Biochemist: Which surface does this nanobody cover on its target, a barstar domain-containing protein from Nocardiaceae?

The target sequence is MAPTPTFPRGLSLLVADARRTAGIEEDLRALRPVRHVRGRRMPTVAALFDEFAAALQFPYYFGRNKDAFDECLGELADTVGADAVVLVLDADRLLNEQPTELPWFAQAVGATDASLVLQVRPGGADAVVDRFAAVGVHLPRIADPGA

The starting nanobody is QVQLQESGGGLVQAGGSLRLSCAASERIDNFRAMGWFRQGPGKEREFAAAISRNFGLTYYADSVKGRFTISRDNDKNTVYLQMNSLKPDDTAVYYCAAGGANSSTSFRSPSSFDYWGQGTQVTVSS

Here is the predicted structure of the unmutated complex.
């Protein structure tokens, strides 16, 4: 019997194609607050700020800088929910035009108590694992529900 | 008409265990989620646990987390609540609930569930 997947606090990895990802998102939304950000929309830090601000509804006065981003992430439990999940879709595409910014991103989101789930399609997992390992971050892999 | 029937309630000593069952009259994967609520003496009906449709993701109220386990058997159209380390405060009528296609943002509220069982009494004595 396959174990029931859990979504721990902090960073984790979900390897799933588009259909399975949609089913998992539907399941999560049935149980707890969910927001998603799209890795394909975040090739740079500037684009990442815009995508997160829209998806997480950062305040109108969000300053679009790293300190402001950290502050808004720190308020996620109050603004979205203490048990919220942020799903980062196509995380292998994240910061592709600014790869040297990944250490900053990993540190910023790794410090949060929220659940941040890095989703990749099959075939993209090694690249994402390698990128985060290079900055000292281990990504626990979310167990695949039933085969 | 969907029908939900709970069973497995009863009297148990503190520290003991019980397993509740909820049999549904149709496939349980027709619902976005199945869940258990409870209502203690003089209290509002409160959320205890839920399990989702596609992959069986679970969610628990803080007061039962680590002690209760929700599970399902789609072939038997049945949802279970395994209750361990029971406390007198767990004394309540336990209700099985099934959520329809509603896209409500609060799945811990009774209003997010369309179908309800009759309830089964659980009494935990000191």
């Amino acid at each position: 019997m396959a174990p029931t997947p859990t979504f721990p606090r902090g960073l984790s990895l979900l390897v799933a194609d588009a259909r399975r990802t949609a089913g998992i998102e539907e399941d999560l939304r049935a149980l707890r607050p969910v927001r998603h950000v799209r890795g394909r929309r975040m090739p740079t830090v500037a684009a990442l700020f815009d995508e997160f601000a829209a998806a997480l509804q950062f305040p109108y006065y969000f300053g679009r800088n790293k300190d402001a981003f950290d502050e808004c992430l720190g308020e996620l439990a109050d603004t979205v929910g203490a048990d919220a999940v942020v799903l980062v879709l196509d995380a292998d595409r994240l910061l592709n035009e600014q790869p040297t910014e990944l250490p900053w991103f990993a540190q910023a989101v790794g410090a949060t108590d929220a659940s941040l789930v890095l989703q990749v399609r099959p075939g993209g997992a090694d690249a994402v694992v390698d990128r985060f390992a290079a900055v000292g971050v281990h990504l626990p892999r979310i167990a695949d529900p039933g085969a | 008409q969907v029908q939900l029937q709970e069973s497995g309630g009863g009297l148990v000593q503190a520290g003991g265990s019980l397993r509740l069952s909820c049999a549904a009259s149709e496939r349980i994967d027709n619902f976005r989620a199945m869940g258990w609520f409870r209502q203690g003496p003089g209290k509002e009906r409160e959320f205890a646990a839920a399990i989702s449709r596609n992959f069986g993701l679970t969610y628990y109220a803080d007061s039962v987390k680590g002690r209760f386990t929700i599970s399902r058997d789609n072939d038997k159209n049945t949802v279970y609540l395994q209750m361990n380390s029971l406390k007198p405060d767990d004394t309540a009528v336990y209700y099985c609930a099934a959520g329809g296609a509603n896209s409500s943002t609060s799945f811990r509220s009774p209003s997010s569930f369309d179908y309800w069982g009759q309830g089964t009494q659980v009494t935990v004595s000191s």

Structural biologist: It covers a helix spanning roughly Arg20 to Leu31 of the target, plus neighboring loops, mainly through CDR2 and CDR3. Numbering is sequential along each chain, with no antibody scheme. All structures and binding effects here are computed estimates, untested by experiment.

Biochemist: What does the first round's substitution, I51P in CDR2, do?

Structural biologist: The modelled interaction gets much weaker. Ile51 only grazes the target's Leu31, yet the variant has no reliable placement. Proline restricts the backbone and lacks an amide hydrogen, so it may distort the start of CDR2.

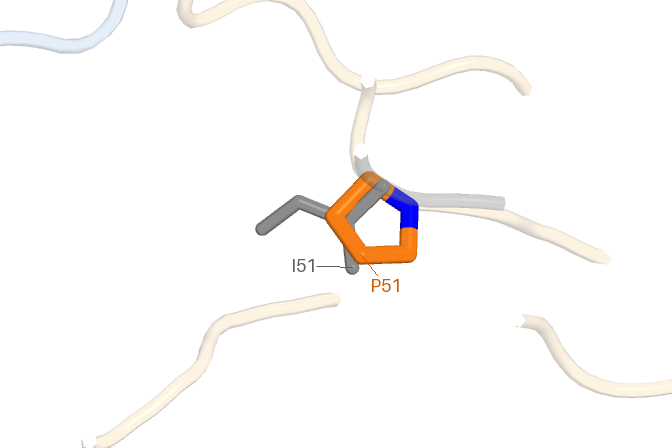
I51P laid onto the earlier pose, with the old side chain gray and the new orange; target residues, blue in these close-ups, are too distant to appear. Only one of the repeated predictions is pictured each time, with dashes for its possible hydrogen bonds; the text follows the consensus of the predictions, so the two can differ.

Biochemist: What about S52A in CDR2, with G99Q and S103N in CDR3?

Structural biologist: The modelled interaction gets stronger, and this becomes the working design. Ala52 gives up serine's hydrogen bond to the target's Asp27 but still rests against Asp27 and Leu31. Gln99 brushes the target's Ala30, Asn103 makes no lasting contact, and the binder's Arg32 gains a hydrogen bond to the target's Arg29 backbone. Their contributions can't be separated.

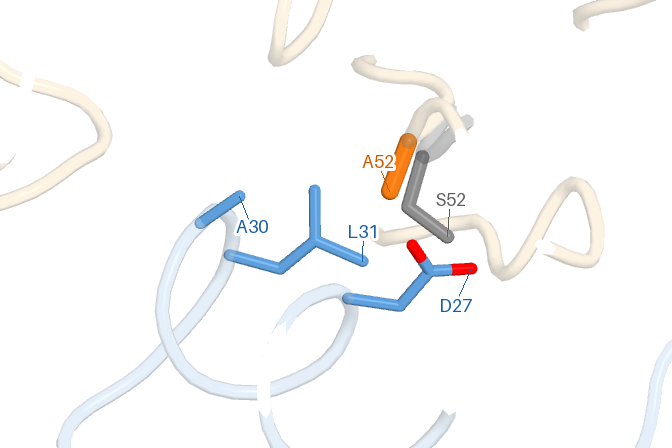
S52A with target residues Asp27, Ala30 and Leu31.

Biochemist: And F113L, in CDR3?

Structural biologist: It strengthens the modelled interaction and is carried forward. Neither side chain stays in contact with the target, but the binder's Phe107 gains a backbone-to-backbone hydrogen bond with the target's Ala30. Perhaps leucine lets the loop settle differently.

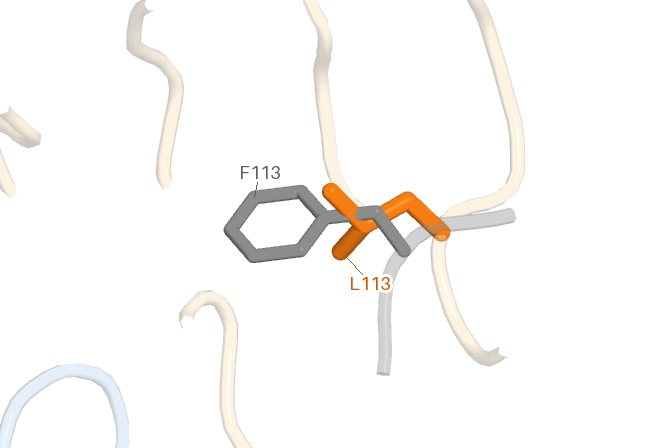
F113L, with no target residue close enough to draw.

Biochemist: How do R32K in CDR1, F55T and F107E fare together?

Structural biologist: The modelled interaction weakens, so they are dropped. Lys32 hardly reaches the target's Ala30, and Glu107 loses the backbone bond to it. Phe55 lies against the target's Arg20, Gly23, Ile24 and Pro145; the smaller threonine lets go of Arg20 and Gly23. Its new hydrogen bonds to Asp27 and the Gly146 backbone apparently don't offset the combined losses.

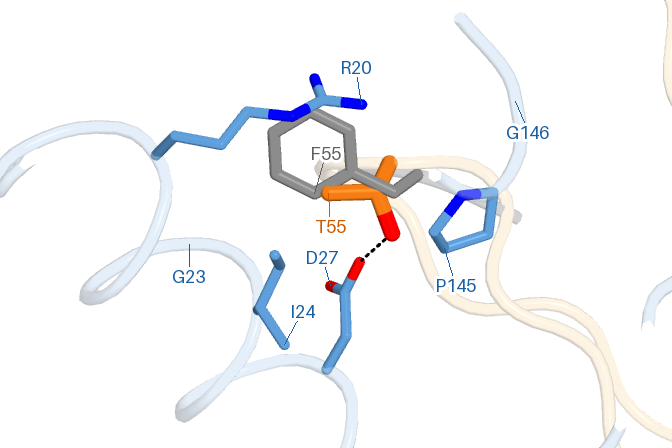
F55T with target residues Arg20, Gly23, Ile24, Asp27, Pro145 and Gly146.

Biochemist: What does F55Y do alone?

Structural biologist: The modelled interaction is essentially unchanged, and Phe55 stays. Tyrosine covers the same patch and keeps the backbone hydrogen bond to the target's Asp27. Its hydroxyl seems to add little.

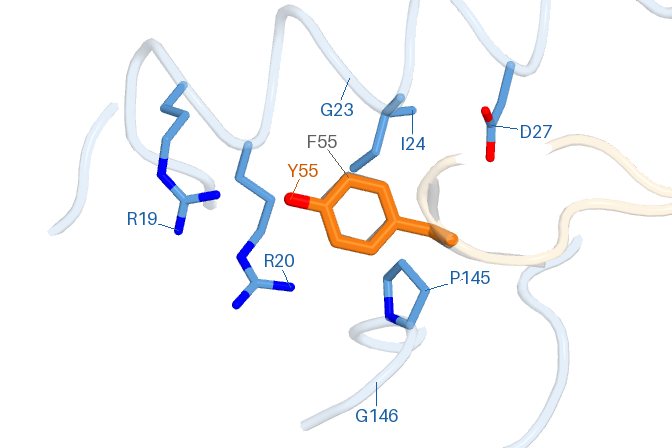
F55Y with target residues including Arg20, Ile24, Asp27 and Pro145.

Biochemist: Then R53W, T58I and Y59W, all in CDR2?

Structural biologist: They give a far weaker modelled interaction and are discarded. Trp53 cannot keep arginine's salt bridge to the target's Glu26. Ile58 still meets the target's Thr4, while Trp59 retains tyrosine's packing but loses its hydrogen bond to Asp83. The binder's Asn54 also loses bonds to Gly23 and Glu26, and its Arg108 to Leu31. The added bulk may disrupt this polar network.

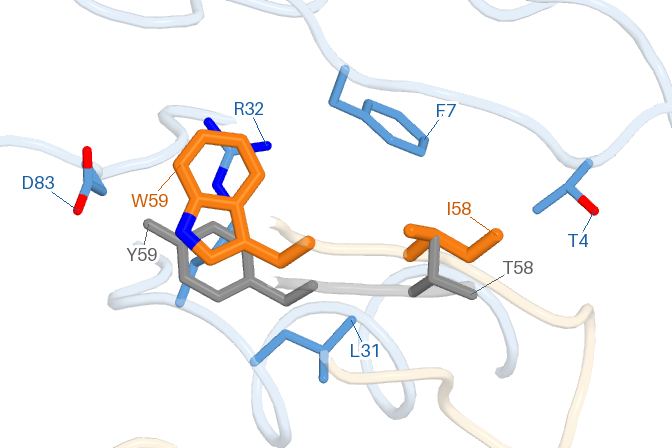
Y59W and T58I with target residues Thr4, Phe7, Leu31, Arg32 and Asp83.

Biochemist: What happens with A101L in CDR3?

Structural biologist: The modelled interaction holds level, and the working design stands. Neither residue engages the target. The binder's Arg53 loses its salt bridge to Glu26, which suggests that pairing is dispensable.

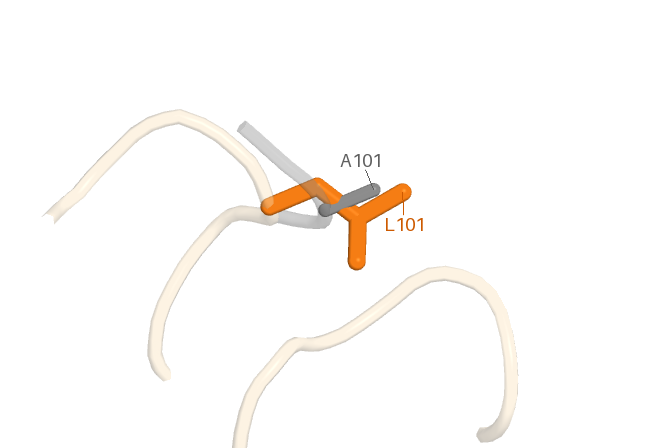
A101L, with no target residue within drawing range.

Biochemist: And I28T in CDR1, with F55Y and G100S?

Structural biologist: No appreciable change in the modelled interaction, so none is kept. Binder positions 28 and 100 have no persistent target contact before or after, and tyrosine again reproduces phenylalanine's contacts.

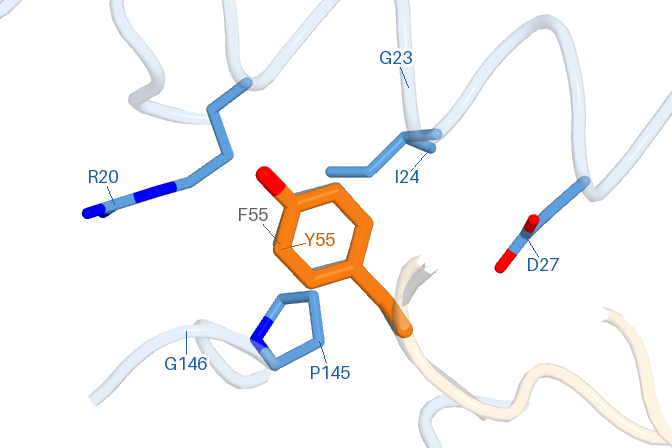
F55Y beside target residues including Arg20, Gly23, Ile24 and Pro145.

Biochemist: What comes of R53K, F55G and F107I?

Structural biologist: A much weaker modelled interaction, and they are set aside. The variant has no dependable pose, so its contacts can't be read. Glycine removes the ring that covers the target's Ile24 and Pro145, a plausible cost, but the other substitutions could contribute.

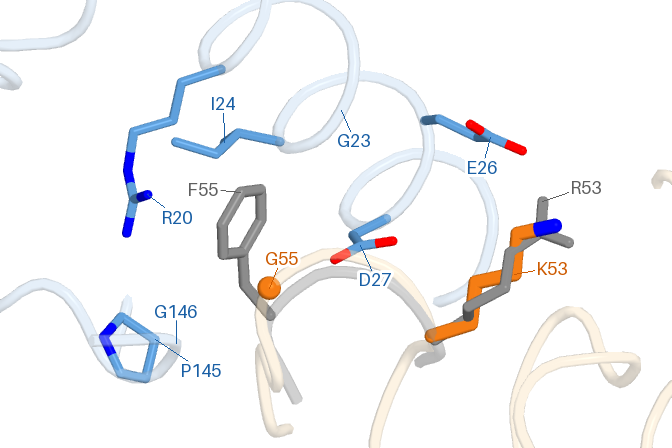
F55G and R53K with target residues including Arg20, Ile24, Glu26, Asp27 and Pro145.

Biochemist: How about G56R in CDR2?

Structural biologist: The modelled interaction gets weaker, and glycine stays. Both residues only skim the target's Thr4 and Asp27, so contacts don't explain it. The turn may need glycine's backbone freedom.

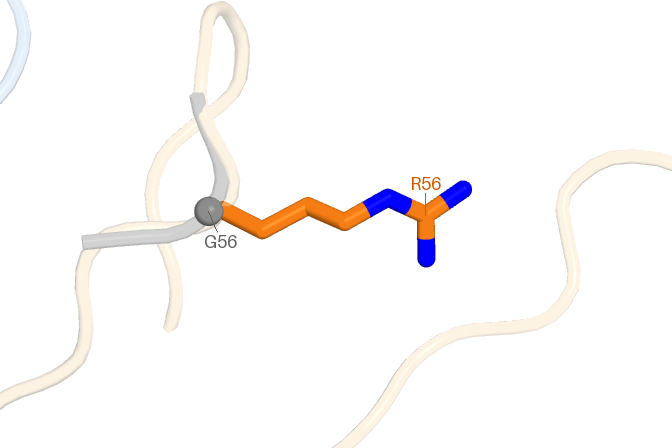
G56R, with no target residue near enough to show.

Biochemist: What about N30S in CDR1, F55Y and D114N in CDR3?

Structural biologist: They leave the modelled interaction about where it is and aren't adopted. Binder positions 30 and 114 stay clear of the target. Tyr55 additionally reaches the target's Gly146, without evident benefit.

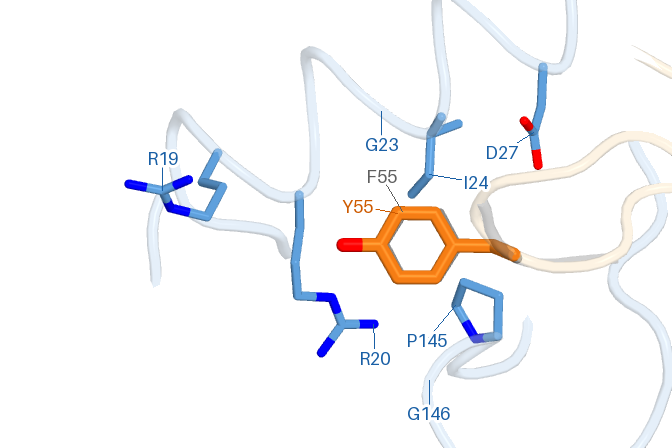
F55Y with target residues including Arg20, Ile24, Pro145 and Gly146.

Biochemist: And L57K, in CDR2?

Structural biologist: The modelled interaction weakens sharply, so leucine remains. Leu57 nestles among the target's Pro5, Phe7, Asp27 and Leu28, whereas the lysine variant finds no trustworthy pose. Burying a charge in this largely hydrophobic pocket is probably costly, even with Asp27 nearby.

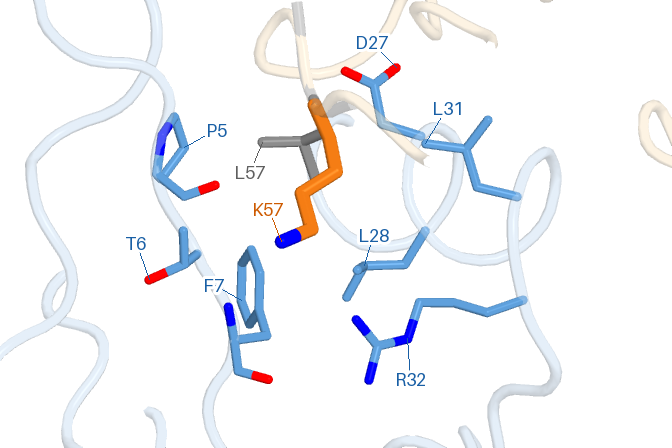
L57K laid onto the earlier pose, with target residues including Pro5, Phe7, Asp27 and Leu28.

Biochemist: How does the round with F55W, T58D and Y59H go?

Structural biologist: The modelled interaction is far weaker, and the working design is retained. Trp55 leaves the target's Gly23 and reaches Leu14 and Asp144, hydrogen bonding to the latter. Asp58 loses the contact with the target's Thr4, while His59 keeps tyrosine's partners, including Asp83. The larger ring or the new charge could be responsible, but neither is isolated.

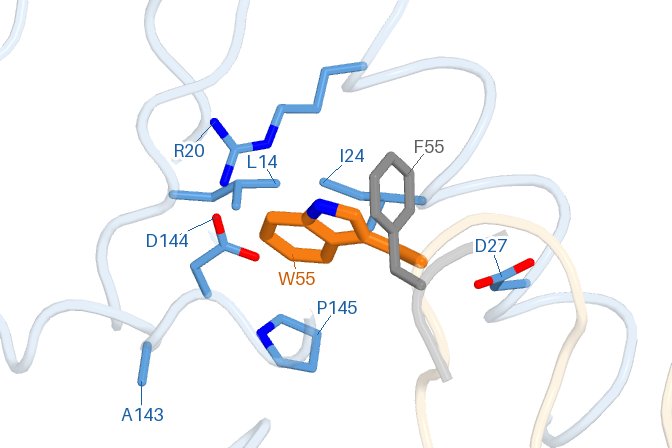
F55W with target residues including Leu14, Arg20, Ile24, Asp144 and Pro145.

Biochemist: What of A33S in CDR1, with N54G and Q99Y?

Structural biologist: These also make the modelled interaction much weaker and are dropped. Ser33 and Tyr99 press closer to the target's Ala30, with serine bonding to its backbone. However, Gly54 forfeits asparagine's side-chain hydrogen bonds to Glu26, Asp27 and the Gly23 backbone, and the binder's Arg108 loses its bond to Leu31. Those losses may outweigh the gains.

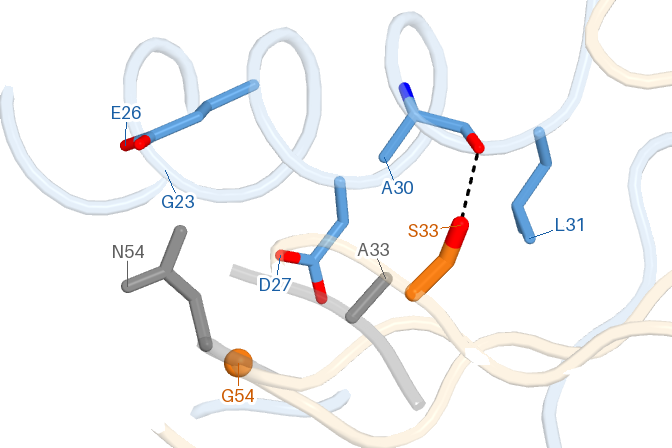
N54G and A33S with target residues Gly23, Glu26, Asp27, Ala30 and Leu31.

Biochemist: And F55Y with S104T and S106L in CDR3?

Structural biologist: The modelled interaction gets stronger, and all three enter the working design. Ser106 only brushes the target's Ala30, whereas Leu106 lies against its Leu31, Arg32 and Pro33. Tyr55 keeps the usual contacts, Thr104 has no stable ones, and the binder's Thr58 eases away from Thr4. Added nonpolar packing is a plausible explanation, though S106L is never tried alone.

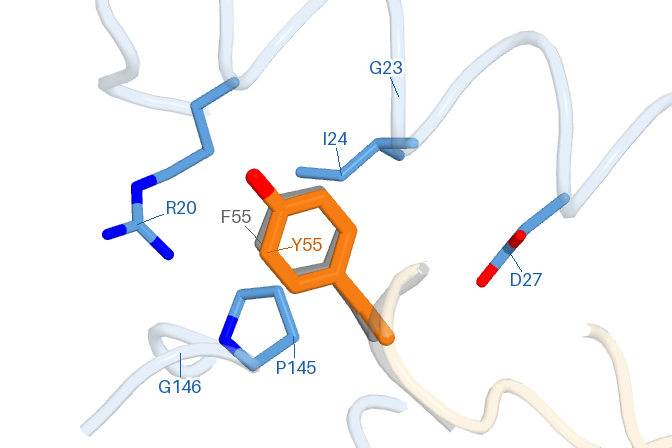
F55Y among target residues including Arg20, Gly23, Ile24 and Asp27.

Biochemist: What do R53K, T58W and T105D do?

Structural biologist: The modelled interaction hardly moves, so they aren't carried forward. Lys53 loses the salt bridge to the target's Glu26, Trp58 packs and hydrogen bonds with its Thr4, and Asp105 remains peripheral near Ala30. The effects may cancel, or each may be small.

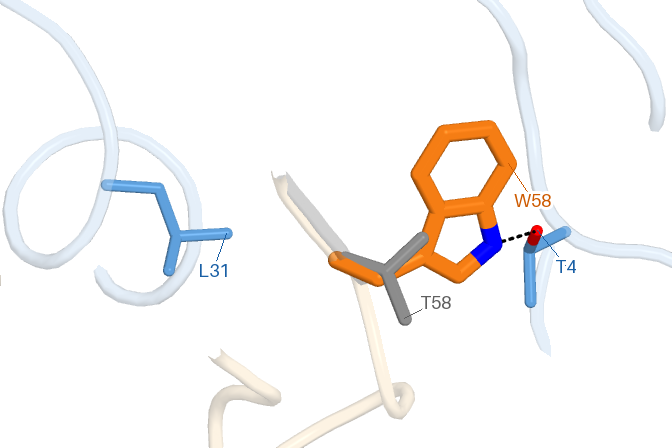
T58W with target residues Thr4 and Leu31.

Biochemist: Which design is best overall?

Structural biologist: The one carrying S52A, F55Y, G99Q, S103N, S104T, S106L and F113L. Its modelled interaction is far stronger than the starting design's, with a confidently predicted interface.

Its sequence is QVQLQESGGGLVQAGGSLRLSCAASERIDNFRAMGWFRQGPGKEREFAAAIARNYGLTYYADSVKGRFTISRDNDKNTVYLQMNSLKPDDTAVYYCAAQGANNTTLFRSPSSLDYWGQGTQVTVSS

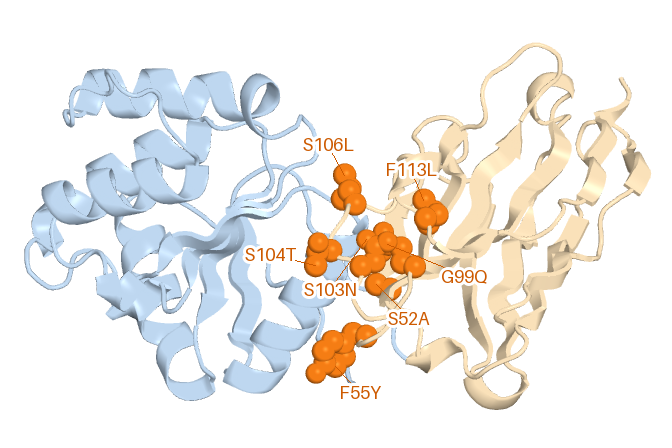
The final complex, with the target pale blue, the binder pale orange and side chains that differ from the start as orange spheres.

Biochemist: So what does this target want from a binder?

Structural biologist: The predictions favor a CDR2 that combines hydrophobic packing with hydrogen bonds along the helix. That means leucine at binder position 57 for the pocket by Phe7 and Leu28, phenylalanine or tyrosine at 55 over Ile24 and Pro145, and Asn54 bonding to Gly23, Glu26 and Asp27. Small residues suit 52 and 56, while the binder's Tyr59 and Arg108 provide polar partners for Asp83.

In CDR3, the favored design has Leu106 against the target's Leu31 to Pro33, Phe107's backbone bonded to Ala30, and Leu113 apparently helping indirectly. Arg53's salt bridge looks optional.

The predictions disfavor proline at 51, arginine at 56 and lysine at 57. Removing Asn54's side chain, or replacing the ring at 55 with something much smaller or larger, also looks risky, although that evidence comes only from combined substitutions.